Target: Phage protein from Alphaproteobacteria (possibly one domain of it), sequence MAKFRKKPVVIEAIKWTGEVTGLTNGGIPFETERLEYPSWMPPCSETLPTEAATIAAVEPGQVRRFIDILYIGTLEGTMAAMPGDWIIRGVKGEIYPCKPDIFDATYEAVT
Starting nanobody, the first reference, numbered sequentially along the chain: QVQLQESGGGLVQAGGSLRLSCAASGSGWEIFSMGWYRQAPGKEREQVAGIFSNGYTIYADSVKGRFTISRDNDTVYLQMNSLKPEDTAVYYCAATSINPSGLQLVEDYWGQGTQVTVSS

The predicted pose of the binder on its target:
């Protein structure tokens, strides 16, 4: 049986902190100040009134925040990043989340 | 896969109370938000209340001060007080989870619904 080794790749990533600094008129937590993201992160669209509305509105390649959860549209479907998860830019520019234990087991810093 | 089992619906007089329960079960999935939606005949389904993994709660304006959502592990409760005839609807438990197998795809799960009828 033939064995293969995957070619190494370098990716970009940022940790999603999920910081909440304010509340909407309906009491929904949101960020009151624009967060600084890397230029490869899509702009986070405005908060919608419900989680279900937020999930339904996210399109592939877009991100939407609801409370401390970041919803990420992909061609595979909508994905979610919890606080502490990593947001990865794939080699083709695709955006997807990764659990911190998986990230630590899979990636190392390039120094 | 998540399965949701609702209970606690029924017929009650206006001004009365009901407590809805919804137990989530299933292996390998992480549930990070749960809530209640309702649908009255001829109306669109609306969110009544939600509770999130960070402890935040949300309520529809029409139920604030009368309904209380709470969560104990994977069971969510809706305490409904001072019920009005306009609260008559089918109430659905909902859960949002992610697949822990590494894709983190969002999955929405819905209960079968429980009828709440408030008579005047």
């Amino acid at each position: 049986m033939a064995k293969f080794r995957k070619k190494p790749v370098v990716i970009e990533a940022i940790k999603w902190t999920g910081e909440v600094t304010g509340l909407t008129n309906g009491g929904i937590p949101f960020e009151t100040e624009r967060l600084e993201y890397p230029s490869w992160m899509p702009p986070c669209s405005e908060t919608l009134p419900t989680e279900a509305a937020t999930i339904a509105a996210v399109e592939p390649g877009q991100v939407r925040r609801f409370i401390d959860i970041l919803y990420i549209g992909t061609l595979e479907g909508t994905m979610a990043a919890m606080p502490g998860d990593w947001i990865i830019r794939g080699v083709k520019g695709e955006i997807y989340p990764c659990k911190p234990d998986i990230f630590d087991a899979t990636y190392e810093a390039v120094t | 896969q998540v399965q949701l089992q609702e209970s606690g619906g029924g017929l009650v007089q206006a001004g009365g109370s009901l407590r809805l329960s919804c137990a989530a079960s299933g292996s390998g999935w992480e549930i990070f938000s749960m809530g209640w939606y309702r649908q009255a005949p001829g109306k669109e389904r609306e969110q009544v209340a939600g509770i999130f993994s960070n402890g935040y709660t949300i309520y529809a304006d029409s139920v604030k001060g009368r309904f209380t959502i709470s969560r104990d592990n994977d069971t969510v409760y809706l305490q409904m007080n001072s019920l009005k005839p306009e609260d008559t609807a089918v109430y659905y438990c909902a859960a949002t989870s992610i697949n822990p197998s590494g894709l983190q795809l969002v999955e929405d799960y819905w209960g079968q619904g429980t009828q709440v009828t408030v008579s005047s």

Every structure and every effect on binding described here is a model's prediction, and none has been checked by experiment.

## Mutant 1: I58V/V106I

I58->V in CDR2 and V106->I in CDR3 are made together, and the pair is predicted to impair binding. The reference stays. I58 only grazes the target's I28 and F66, while V106 is buried against I55, Y71, T78, M79 and A80 and shares a backbone-to-backbone H-bond with T78. The mutant's placement on the target is uncertain, so its new contacts can't be read. The longer isoleucine may crowd the pocket around V106, but the pair doesn't separate the two effects.

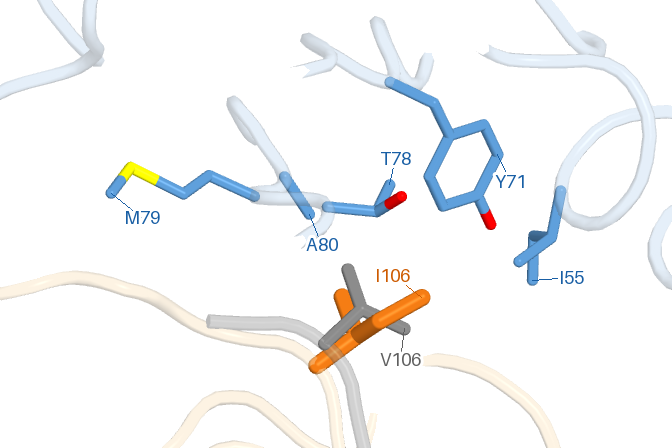
The V106->I swap, with the old side chain in gray, the new one in orange and the target's I55, Y71, T78, M79 and A80 in blue. The close-ups each come from a single predicted structure, whose polar contacts are dashed; only those that persist from model to model count as bonds in the text.

## Mutant 2: F52L/Y56R

Two CDR2 swaps, F52->L and Y56->R, bring a predicted loss, and the reference is unchanged. F52 lies against the target's E51, F66 and I67; Y56 covers P29 and I67. No reliable pose emerges for the mutant. Arginine puts a positive charge where Y56 offers an aromatic ring to apolar residues, which may be costly, though leucine's share of the loss is unknown.

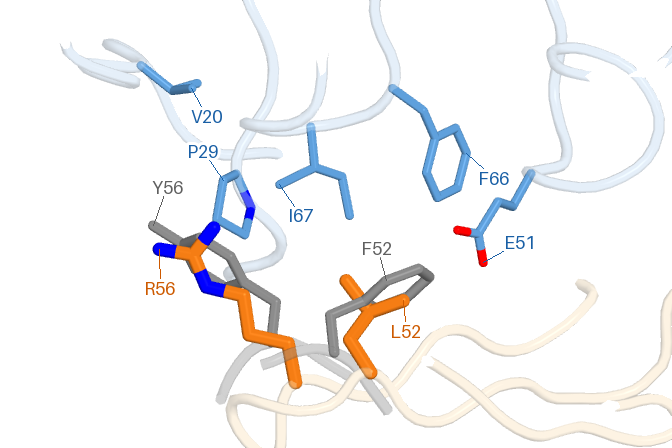
The F52->L and Y56->R swaps beside the target's V20, P29, E51, F66 and I67.

## Mutant 3: E30R/I58L

With E30->R in CDR1 and I58->L in CDR2, predicted affinity decreases, so neither swap is kept. E30 forms a salt bridge with the target's K99, and I58 lightly touches I28 and F66. How the mutant sits is unclear. Arginine reverses the charge facing K99, so repulsion probably replaces attraction; the effect of I58->L can't be separated from it.

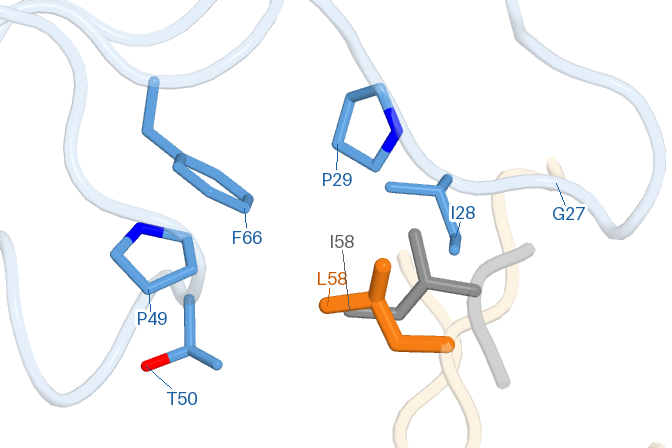
The I58->L swap near the target's G27, I28, P29, P49, T50 and F66.

## Mutant 4: E30R/Q104R

E30->R in CDR1 joins Q104->R in CDR3, and the mutant is predicted to diminish binding. The reference holds. E30 pairs with the target's K99. Q104 is a hub: its backbone H-bonds with that of A80, its side chain H-bonds to D85 and to the backbones of A80 and K99, and it packs against P97, C98 and K99. The modelled pose is too uncertain to show what survives. Two new positive charges near K99 are a likely problem, but their shares are not resolved.

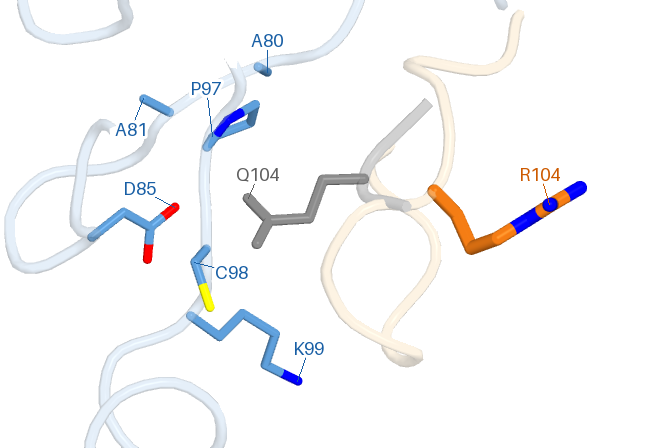
The Q104->R swap among the target's A80, A81, D85, P97, C98 and K99.

## Mutant 5: L103G/Q104R

Neighboring CDR3 swaps, L103->G and Q104->R, are predicted to impair binding, and both are dropped. L103 makes only slight contact with the target's E76 and M79, whereas Q104 holds the network around A80, D85 and K99. The mutant's contacts can't be assigned with confidence. Added positive charge beside K99 is a plausible cost; glycine's flexibility might add to it, but this pair can't show that.

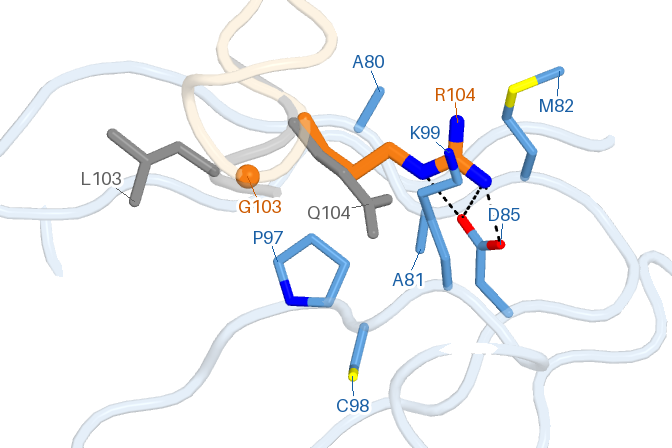
The L103->G and Q104->R swaps near the target's A80, A81, M82, D85, P97, C98 and K99.

## Mutant 6: F32Y

A single CDR1 swap, F32->Y, gives a predicted loss. The reference keeps F32, whose ring rests on the target's I69, Y71 and M82. The mutant has no dependable pose. Tyrosine keeps the ring but adds a polar hydroxyl, which probably fits poorly in such a largely apolar patch.

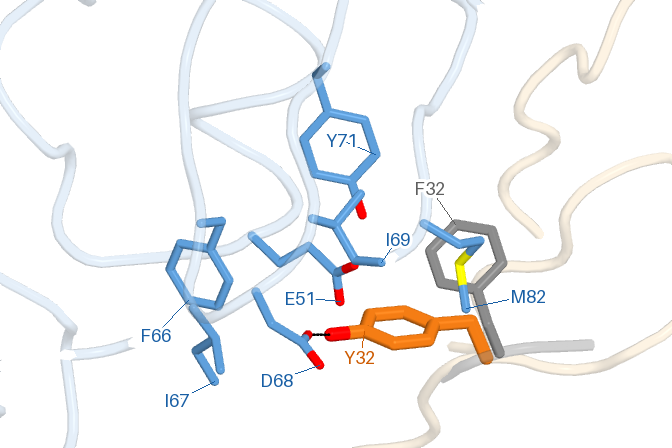
The F32->Y swap facing the target's E51, F66, I67, D68, I69, Y71 and M82.

## Mutant 7: Q104D

Q104->D, alone in CDR3, is predicted to diminish binding, and Q104 remains in the reference. The glutamine side chain H-bonds to the target's D85 and to the backbones of A80 and K99. What aspartate does instead is not clear from the model. It is shorter and negatively charged, so repulsion from D85 is a likely cost, even with K99 close by.

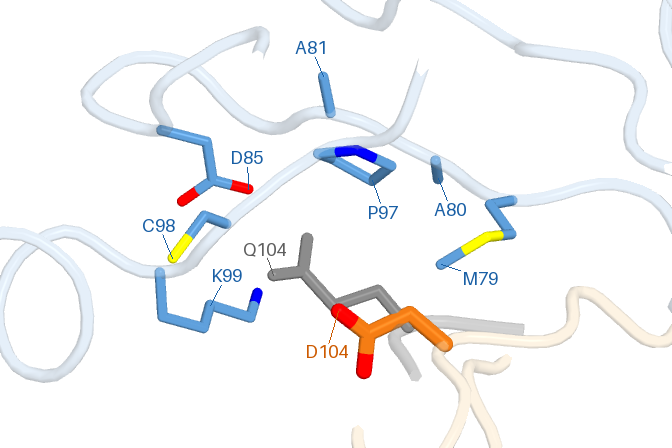
The Q104->D swap near the target's M79, A80, A81, D85, P97, C98 and K99.

## Mutant 8: Q104R

Here Q104->R stands alone, and predicted affinity decreases; the reference is retained. The old residue is the same neutral glutamine, bonded to the target's A80, D85 and K99. The mutant's pose is again unresolved. Arginine could attract D85, but it also brings positive charge up to K99, which may outweigh that benefit. The swap is thus predicted to be harmful without any partner.

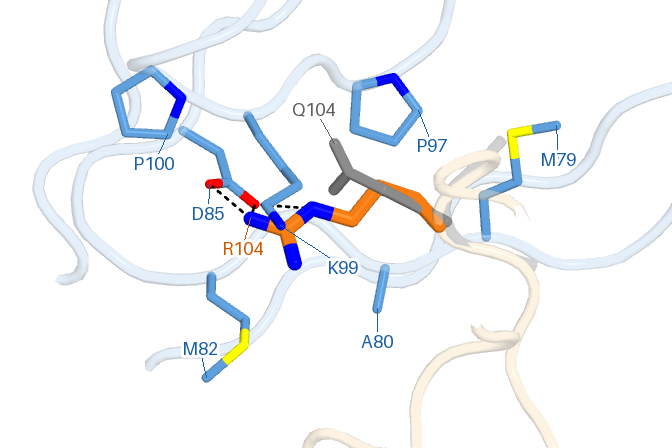
The Q104->R swap near the target's M79, A80, M82, D85, P97, K99 and P100.

## Mutant 9: V106I

V106->I on its own in CDR3 is predicted to impair binding, so V106 stays. Valine fills a space bordered by the target's I55, Y71, T78, M79 and A80, next to its backbone H-bond with T78. No trustworthy arrangement is available for isoleucine. The chemistry is nearly the same, which makes the extra bulk the likeliest difficulty.

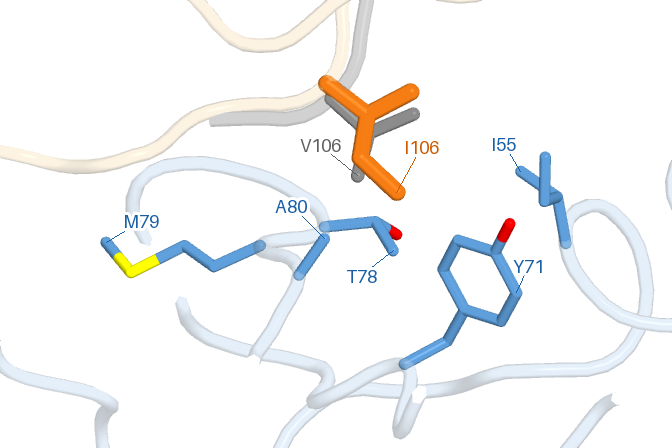
The V106->I swap against the target's I55, Y71, T78, M79 and A80.

## Mutant 10: F52L/L105S

F52->L in CDR2 and L105->S in CDR3 together produce a predicted loss, and the reference doesn't change. F52 covers the target's E51, F66 and I67, while L105 packs against G77 and M79. The mutant's interface can't be placed confidently. Serine is smaller and polar, so it probably gives up apolar contact with M79; the pair leaves the effect of F52->L open.

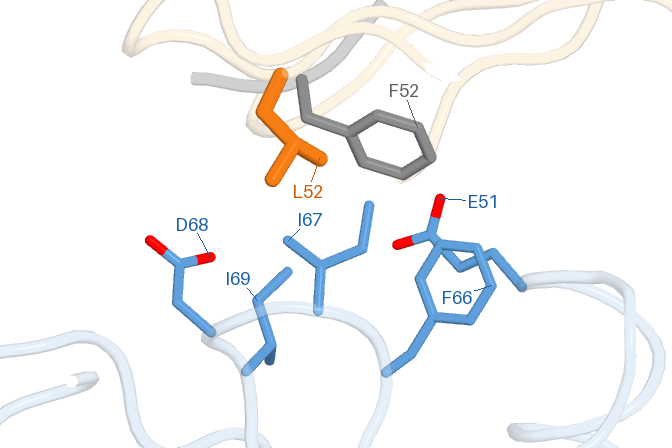
The F52->L swap near the target's E51, F66, I67, D68 and I69.

## Mutant 11: N54S/D108W

N54->S in CDR2 and D108->W in CDR3 are predicted to improve binding by a large margin, and both enter the reference. S54 keeps the H-bond to the target's D68 but loses the packing there. D108 hardly meets I55; W108 spreads over E51, A52 and I55. Replacing a small charged residue with a large aromatic one plausibly supplies much of the gain, although the swaps are not tested apart.

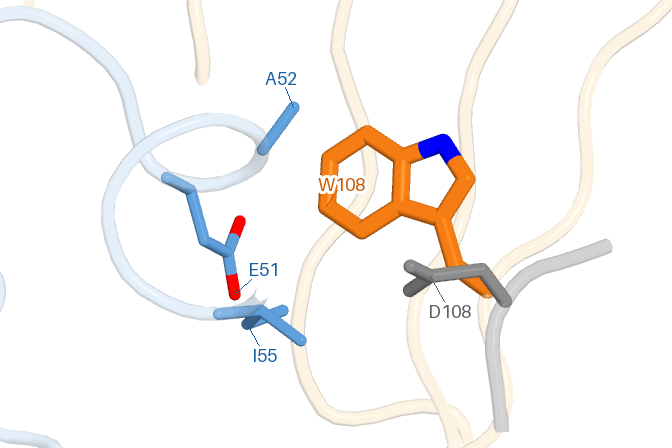
The D108->W swap against the target's E51, A52 and I55.

## Mutant 12: F52L

F52->L alone in CDR2 is predicted to boost binding and is carried forward alongside S54 and W108. In this reference F52 packs on the target's E51, F66, I67 and I69; L52 keeps only I67 and I69. Elsewhere P100 gains K99, while Q47 loses T50 and Y56 loses V20 and D68. The contacts therefore don't explain the improvement. Leucine's smaller size may ease the fit, but that is tentative.

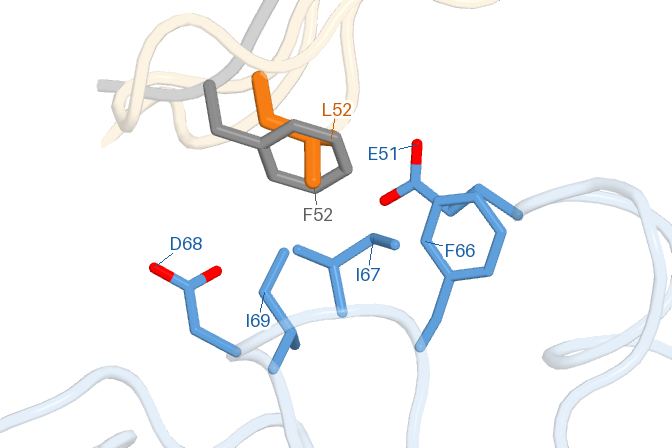
The F52->L swap near the target's E51, F66, I67, D68 and I69.

## Mutant 13: F32I/L52Y

F32->I in CDR1 and L52->Y in CDR2 leave predicted affinity about level, so the reference keeps F32 and L52. I32 retains the target's I69 and M82 but gives up Y71 and A80. Y52 exchanges I67 and I69 for E51 and F66. Contacts lost and gained appear to offset each other, which may account for the flat result.

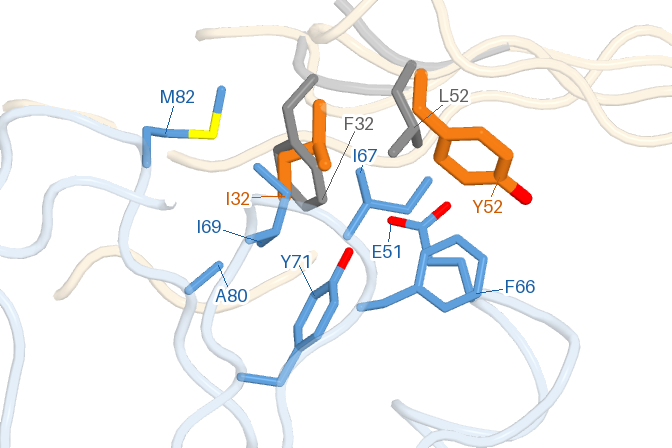
The F32->I and L52->Y swaps near the target's E51, F66, I67, I69, Y71, A80 and M82.

## Mutant 14: F32I/L52F

F32->I in CDR1, paired with L52->F in CDR2, is predicted to make little difference to binding; neither is adopted. I32 again holds the target's I69 and M82 without Y71 or A80. F52 recovers E51 and F66 while keeping I67 and I69. That wider coverage brings no net predicted gain, and P100 loses its contact with K99.

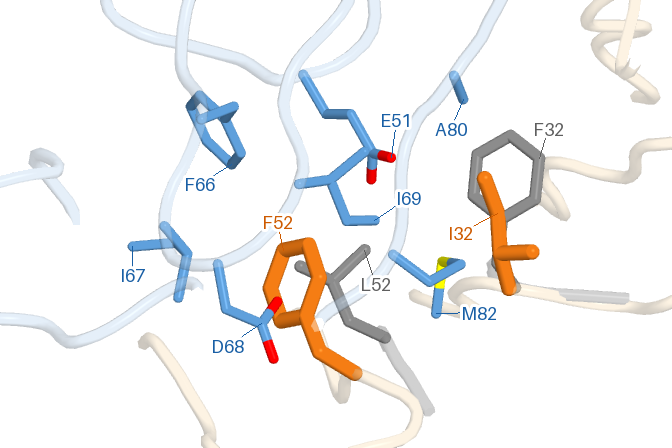
The F32->I and L52->F swaps near the target's E51, F66, I67, D68, I69, A80 and M82.

## Mutant 15: F32I/L103P

With F32->I in CDR1 and L103->P in CDR3, predicted affinity increases, and both swaps join the reference. I32 packs on the target's I69 and M82, less than F32 did. P103 still only brushes E76 and M79, losing a faint touch on P97. Y56 gains V20 and D68, and I58 gains I67. Proline may stiffen the loop, but the contacts don't settle which swap matters.

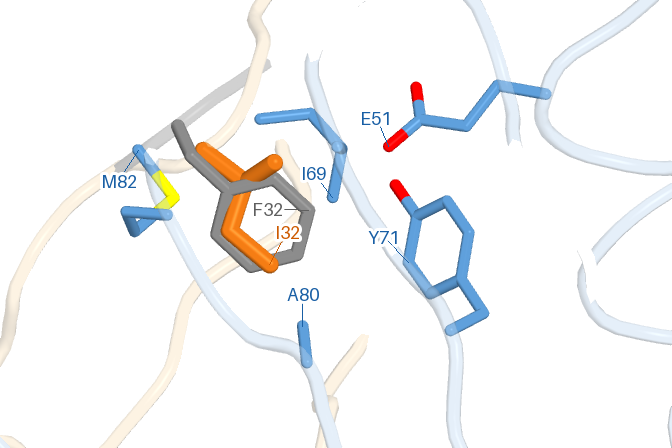
The F32->I swap near the target's E51, I69, Y71, A80 and M82.

## Mutant 16: I58L/Q104R

I58->L in CDR2 and Q104->R in CDR3 are predicted to impair binding severely, and the reference stands. L58 keeps the target's F66 but loses I67. R104 preserves the backbone H-bond with A80 and forms a salt bridge with D85, yet loses the H-bond to K99's backbone and sets like charges close together. That repulsion is a probable cost, with I58->L perhaps adding to it.

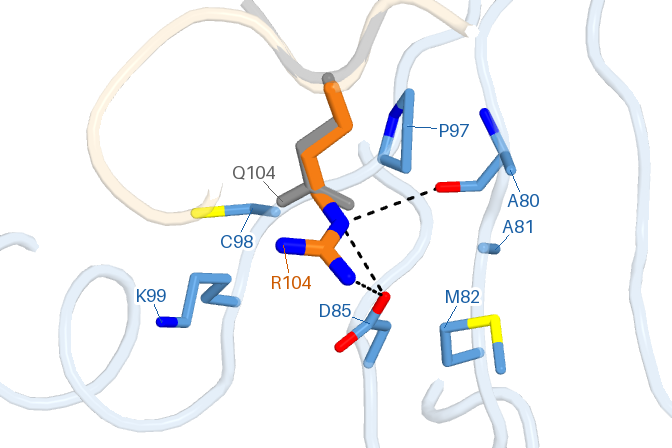
The Q104->R swap near the target's A80, A81, M82, D85, P97, C98 and K99.

## Mutant 17: L52Y/P100N

L52->Y in CDR2 and P100->N in CDR3 are predicted to diminish binding, so the reference is not updated. Y52 gains the target's E51 and keeps F66 and I67, but loses I69. N100 has no lasting contact in place of P100's packing on K99. I32 also loses M82, and I58 loses F66. Less apolar contact may explain the drop, without assigning it to either swap.

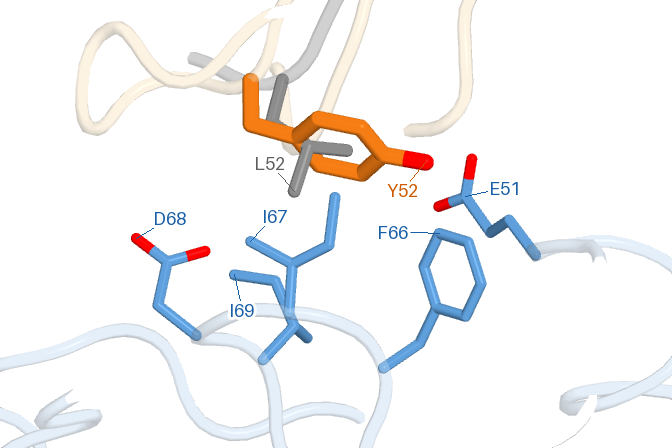
The L52->Y swap near the target's E51, F66, I67, D68 and I69.

## Final reference

The best design overall is mutant 15, which carries F32I/F52L/N54S/L103P/D108W and has far stronger predicted binding than the starting nanobody.

Final nanobody: QVQLQESGGGLVQAGGSLRLSCAASGSGWEIISMGWYRQAPGKEREQVAGILSSGYTIYADSVKGRFTISRDNDTVYLQMNSLKPEDTAVYYCAATSINPSGPQLVEWYWGQGTQVTVSS

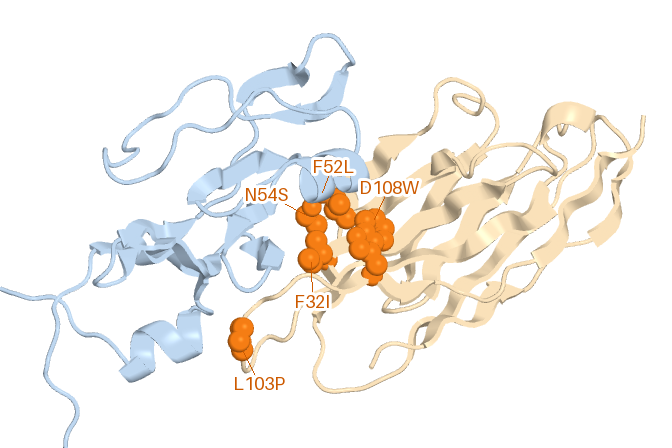
The whole final complex, with the target in pale blue, the nanobody in pale orange and the side chains that differ from the start as orange spheres.

## What this target wants from a binder

The predictions favor a CDR3 that does most of the anchoring. Position 104 wants a neutral, polar glutamine between the target's D85 and K99: both arginine and aspartate fail there as single swaps. Position 106 wants valine, since even isoleucine alone is predicted to be worse. Leucine at 105 suits G77 and M79, though serine was tried only in a pair. A large aromatic at 108 looks valuable against A52 and I55, with the caveat that W108 arrived with S54.

In CDR2, leucine at 52 is favored over phenylalanine in the one direct comparison, while tyrosine and phenylalanine return only in pairs that bring no gain. A small polar residue at 54 can hold D68. Tyrosine at 56 and isoleucine at 58 are the safer choices, on evidence from paired swaps only.

In CDR1, position 32 should stay apolar: tyrosine is predicted to hurt, while isoleucine is accepted in pairs. An acidic residue at 30 suits K99, and extra positive charge near that lysine is best avoided. Proline at 100 also packs on K99, but its own importance remains unproven.